Reading a minibinder interface through its mutations

The starting design is a 94-residue minibinder that rests two helices and their connecting loop against its target, a CoA-binding domain protein.

Target sequence: MPVDTIDDLADVFEYETIAVVGCSSTPGKAAHDVPNYLRKQGYDVIPVNPFADEIFGRPVPDSLADVESEIDIVCLFRPSEEMSEIVDAALERDDIQVVWAQRGIRDDEAAARVEDDGRVVVQDRCMMVEHRRLAA

Starting binder sequence: MSAEEKLQEILRIFEQAEGLADQVSAENSTLDYPGDSKRPPAQEAEIQRITRQIMDVFNQIADLVEQKDPGNLAEIRRLYAELQRLFAEYVRAL

Nothing here is measured: the structures are predictions, and each effect comes from comparing one computed interface with another.

On the binder's first helix, E18 and D22 form salt bridges with target R133 and R103, respectively. In its loop, Y33 nestles among target G22, N49, P50, F51 and R78, while D32 pairs with target K29 and D36 with target R78. Its second helix lays F58 against target V129 and offers D63 and E66 to target R132. Each step mutates the incumbent, meaning the best binder design so far.

1. Q: What does A62Q do on the second helix? A: The modelled interface is about as good as before, so the start remains the incumbent. Glutamine keeps alanine's contact with target R132 and adds a hydrogen bond to the backbone of target V129. Binder E18 and A26 lose packing, however, which may cancel the gain.

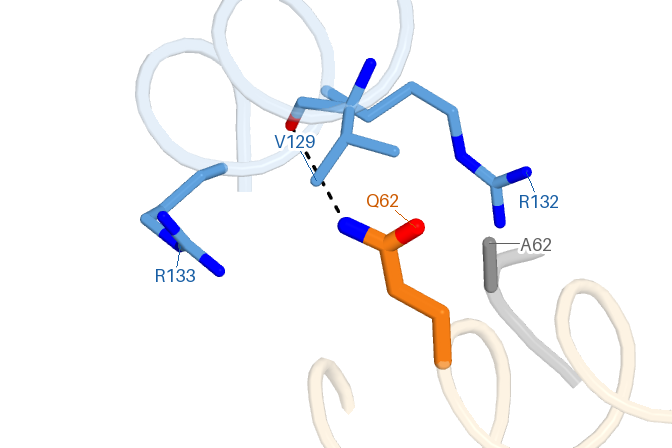
A62Q beside target V129, R132 and R133, with the old side chain gray, the new one orange and target residues blue. Here and below, any dashes link polar atoms that lie close in one sampled model; the description keeps to bonds found in a majority of the models.

2. Q: How does the design take D32Q and D36Y in the loop, with Q48E and E66W on the second helix? A: It becomes a far poorer predicted binder, with no reliable placement on the target. The acids that paired with target K29, R78 and R132 all disappear, a plausible cause, though no single mutation can be blamed.

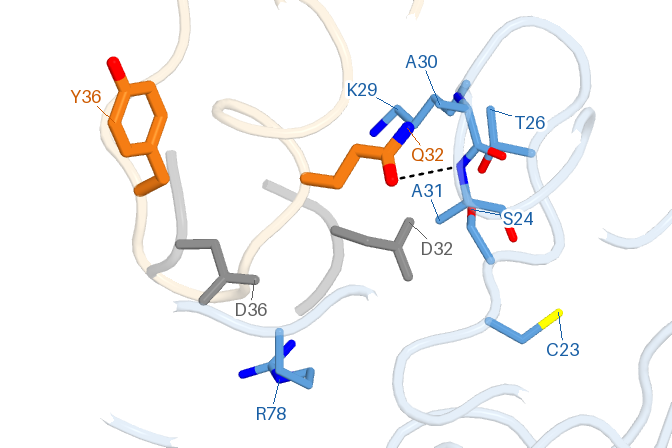
D32Q and D36Y with target S24, K29 and R78.

3. Q: What if D22K alone reverses a charge on the first helix? A: The modelled interface deteriorates sharply. Aspartate packed against target R103 and formed a salt bridge with it. Lysine would bring a positive charge to that arginine, and repulsion may be why the binder's position becomes uncertain.

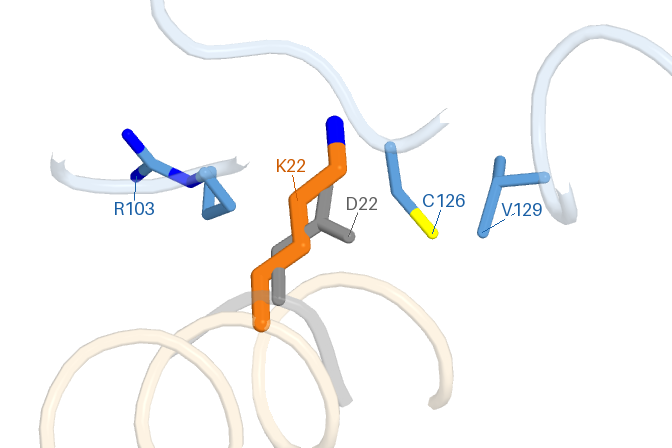
D22K near target R103, C126 and V129.

4. Q: And A26L, a larger hydrophobic side chain one turn along? A: This is a poorer predicted binder. Leucine retains alanine's contact with target R103 and reaches target G104, while binder E18 stops packing against target V129. Extra bulk against this target loop may shift the helix unfavorably.

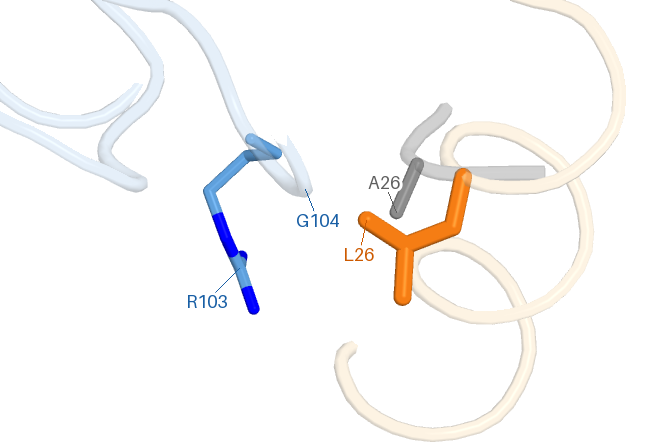
A26L beside target R103 and G104.

5. Q: What follows from Y33F in the loop, with Q48S, F58V and N59T on the second helix? A: The modelled interface deteriorates greatly, and no dependable arrangement emerges. Binder Y33 loses its hydroxyl, the side chains against target K29 and V129 shrink, and a marginal contact near target M128 and R132 is altered. Lost packing could matter, but these effects cannot be separated.

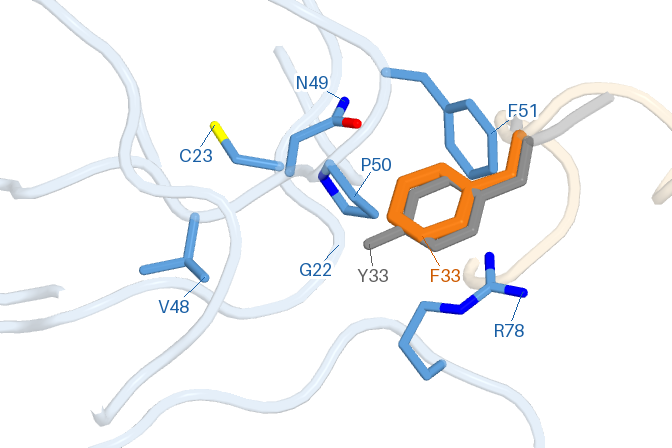
Y33F among target G22, N49, P50, F51 and R78.

6. Q: Where does E18A, on the first helix, leave the design? A: It is a far better predicted binder and becomes the incumbent. Glutamate packed against target V129 and paired with target R133, whereas alanine only grazes them. Binder F14 now packs against target R132 and R133, and binder L11 against target A136. Removing the acid seems to let the helix settle, which may be worth more than an exposed salt bridge.

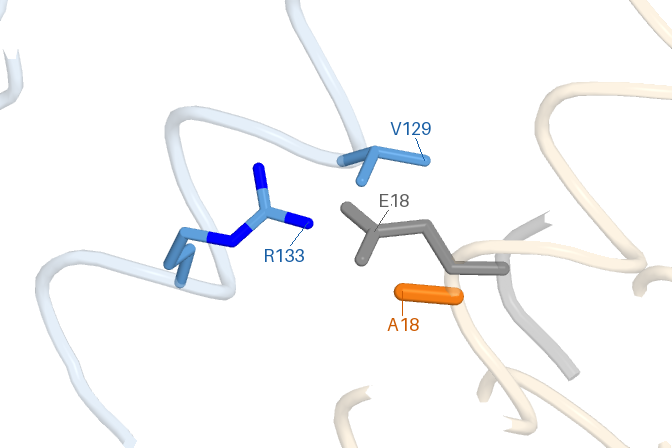
E18A facing target V129 and R133.

7. Q: With E18A in place, what does A62Q do? A: The modelled interface deteriorates severely. Glutamine again bonds to the backbone of target V129, but this time gives up alanine's packing against target R132. Binder L11 and F14 lose contacts too, suggesting that a once harmless mutation conflicts with the new seating of the first helix.

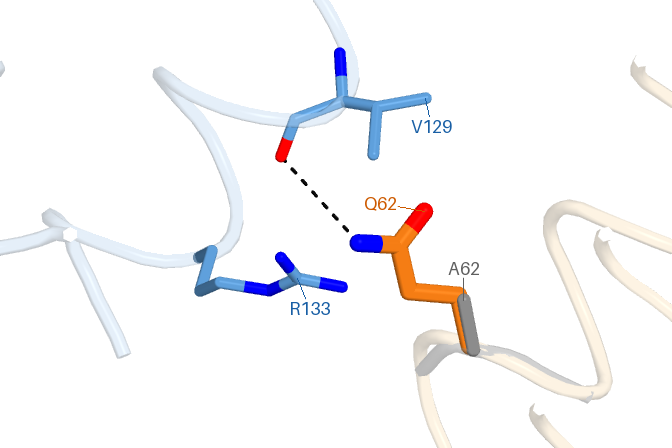
A62Q near target V129 and R133, with the old binder laid onto the new pose.

8. Q: What comes of M55F on the second helix? A: The modelled interface improves, and M55F joins E18A in the incumbent. Methionine lay against target M128; phenylalanine keeps that contact and extends to target A30 and D33. Its broad, rigid ring probably fills the space between these two target helices more fully.

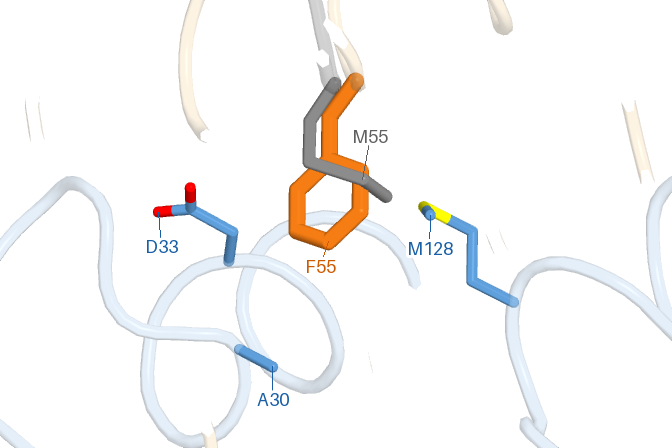
M55F with target A30, D33 and M128.

9. Q: How do F14I, A26L, D32E and E44S fare, spread over both helices and the loop? A: They give a much poorer predicted binder. Binder F14 packed against target R132, R133 and A136, but isoleucine only brushes the arginines, and leucine scarcely reaches target R103. Glutamate loses aspartate's bonds to target S24, N49 and K29, while serine drops a faint contact with that lysine. The salt bridge from binder D22 to target R103 also goes, so the damage has several possible sources.

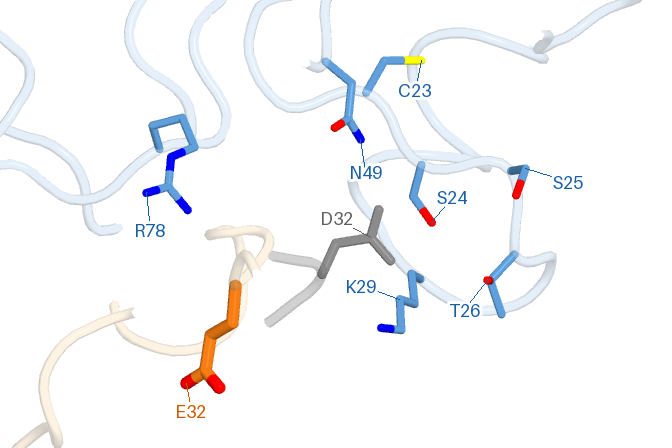
D32E near target S24, K29, N49 and R78.

10. Q: What about D22K, D32A, D36A and F55W together? A: The modelled interface deteriorates drastically, leaving the binder without a trustworthy position. The acids serving target R103, K29 and R78 are gone, and a bulkier ring replaces the one against target M128. D22K was very damaging alone and may suffice, so this says little about tryptophan.

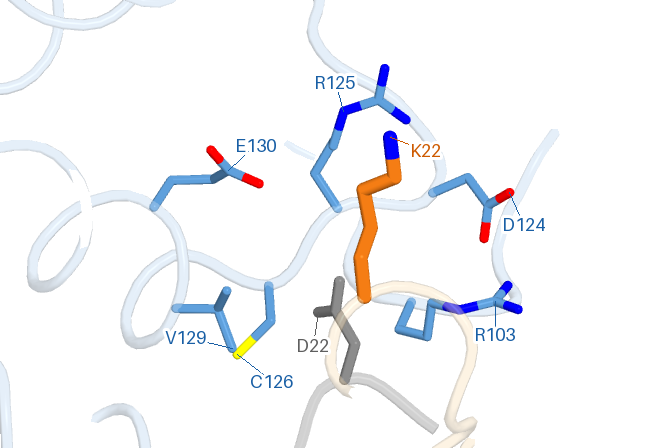
D22K with target R103, V129 and E130.

11. Q: Does Q48D, on the second helix, change the standing? A: The variant is about an equal predicted binder, and the incumbent stays. Glutamine lay against target G28 and K29; aspartate forms a salt bridge with the lysine. Binder D32 meanwhile loses its own bridge to it, so target K29 appears simply to swap partners.

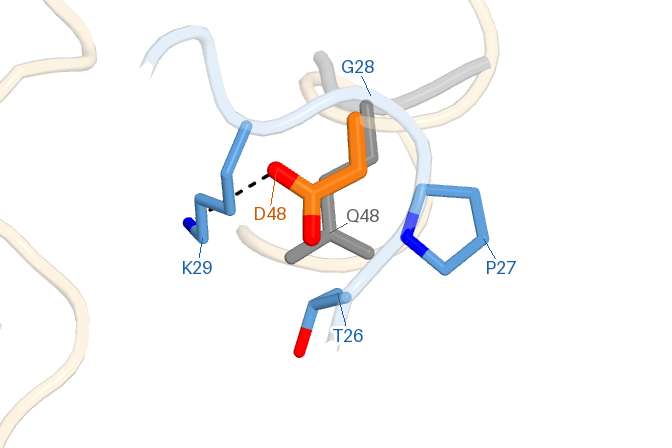
Q48D beside target G28 and K29.

12. Q: What happens with D22G, Y33N, E44K and A62E? A: A far poorer predicted binder results, and its docking is uncertain. Glycine removes the partner of target R103, and asparagine removes the ring lying against target P50 and F51. Lysine adds a like charge near target K29, and glutamate adds bulk by target R132. Any of these could contribute.

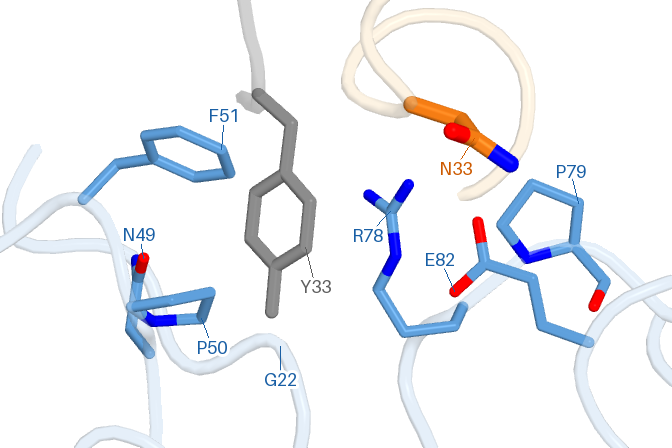
Y33N among target N49, P50, F51 and R78, with the variant laid onto the earlier design's pose.

13. Q: How does S25D play out on the first helix? A: The modelled interface holds level, and the mutation is not kept. Serine packed against target C126; aspartate also contacts target R103, hydrogen bonding to its backbone and to target Q102. The added bonds bring no clear benefit, and the contacts alone do not explain why.

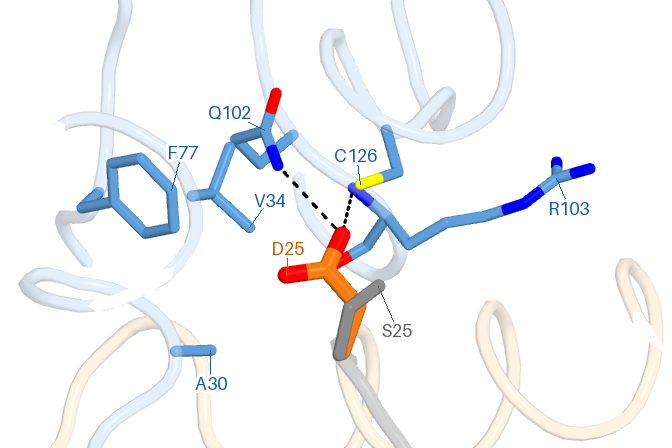
S25D with target Q102, R103 and C126.

14. Q: Suppose D22N, S25Q and N28Q on the first helix accompany Q48D? A: The result is neither a better nor a poorer predicted binder, so the incumbent stands. Binder N22 holds target R103 by a hydrogen bond in place of a salt bridge, and binder Q25 adds packing there. Binder Q28 loses asparagine's bonds to the backbone of target G28 and A30, while binder D48 again takes over target K29. In this company, a neutral partner for target R103 seems adequate.

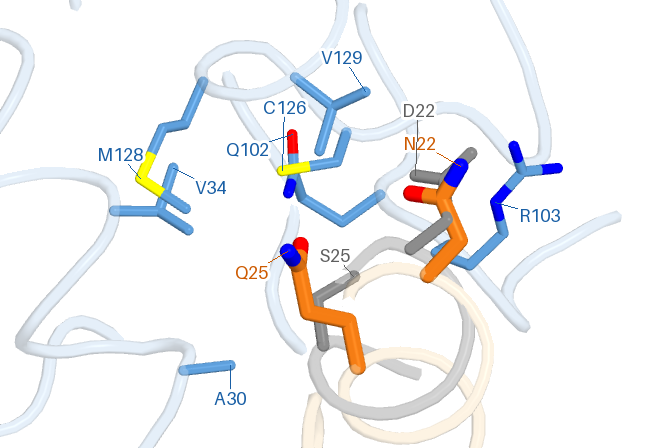
S25Q and D22N near target R103, C126 and V129.

15. Q: What is the effect of A21Y on the first helix, with Q48D, T51A and R52A on the second? A: The modelled interface improves, and all four enter the incumbent. Where alanine hardly reached target V129, tyrosine packs against target M128, as binder F58 now does too. Binder D48 pairs with target K29, binder A51 still touches target G28, and binder A52 largely releases target P27 and G28. Aromatic packing around the methionine and less positive charge near the lysine may both help, but only Q48D has been tried alone, with little effect.

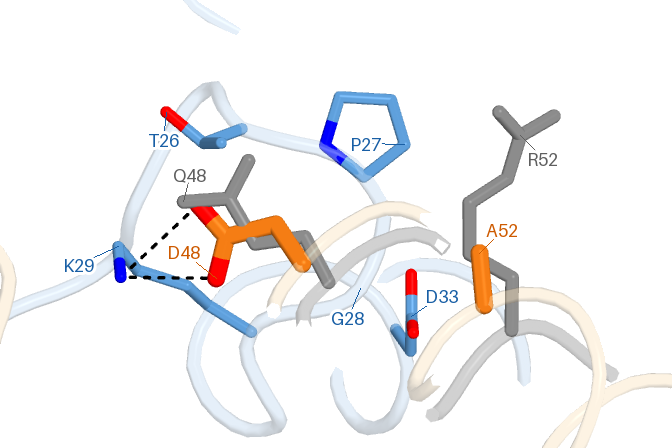
Q48D and R52A with target P27, G28, K29 and D33.

16. Q: Back on the first helix, what does A18Y bring? A: The modelled interface comes out about even, and alanine stays. Tyrosine packs against target V129 and R133, which alanine only skimmed, and hydrogen bonds to the arginine. Losses elsewhere, including binder E15's salt bridge to target R133, may offset this. Evidently a large side chain can fit here.

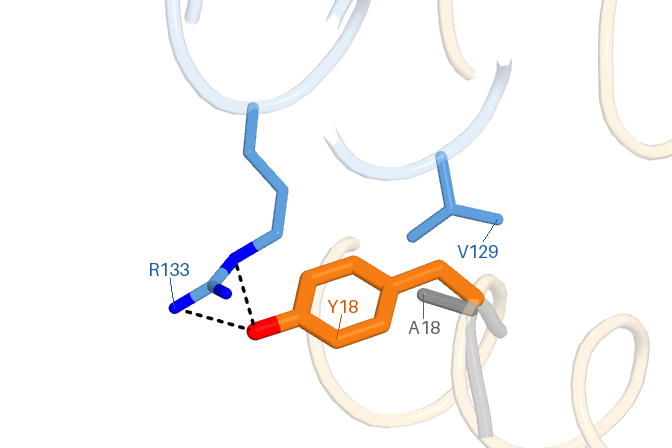
A18Y beside target V129 and R133.

17. Q: And A18D at the same position? A: It makes a poorer predicted binder. Aspartate gains a salt bridge with target R133, but binder L11 and F14 lose the very contacts that arrived with E18A. Since both acids fare worse than alanine while tyrosine is tolerated, charge is a likelier culprit than size.

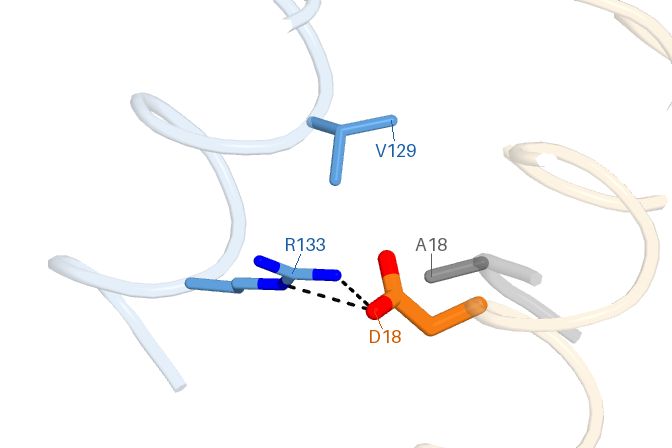
A18D beside target V129 and R133.

18. Q: How does the loop respond to D32G? A: The modelled interface neither improves nor deteriorates appreciably, and the incumbent is retained. Glycine gives up aspartate's hydrogen bonds to target S24 and N49. New bonds from binder S29 and Y33 to the backbone of target R103 and G22 may compensate, and target K29 already has a partner in binder D48.

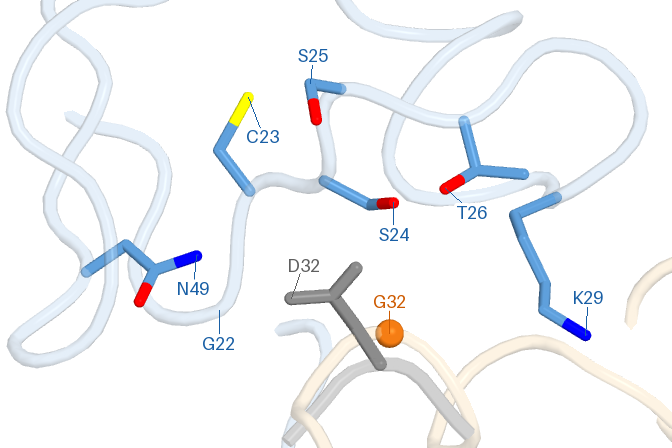
D32G near target G22, S24, K29 and N49.

The best design is the incumbent from step 15, a far better predicted binder than the start, with a confidently modelled interface. It carries E18A, A21Y, Q48D, T51A, R52A and M55F.

Final binder sequence: MSAEEKLQEILRIFEQAAGLYDQVSAENSTLDYPGDSKRPPAQEAEIDRIAAQIFDVFNQIADLVEQKDPGNLAEIRRLYAELQRLFAEYVRAL

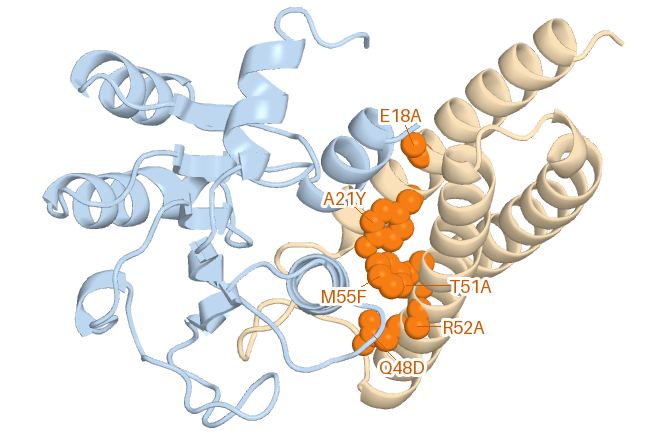
The whole final complex, with the target pale blue, the binder pale orange and side chains that differ from the start as orange spheres.

What does this target want from a binder? The predictions favor hydrophobic packing from target M128 to A136, supplied by binder L11, F14, Y21, F55 and F58. The clearest single gains come from alanine at binder position 18 and phenylalanine at 55. Around this packing, the favored design meets positive charges with acids: binder D22 for target R103, D36 for target R78, E44 and D48 for target K29, and D63 and E66 for target R132. It also keeps the ring of binder Y33 against target P50 and F51, although that ring and most of those acids are never removed in isolation.

On the binder, the predictions argue against lysine at 22, an acid at 18, leucine at 26 and, once A18 is present, glutamine at 62. They give little reward for an added hydrogen bond or salt bridge as such, especially when it comes at the cost of packing elsewhere.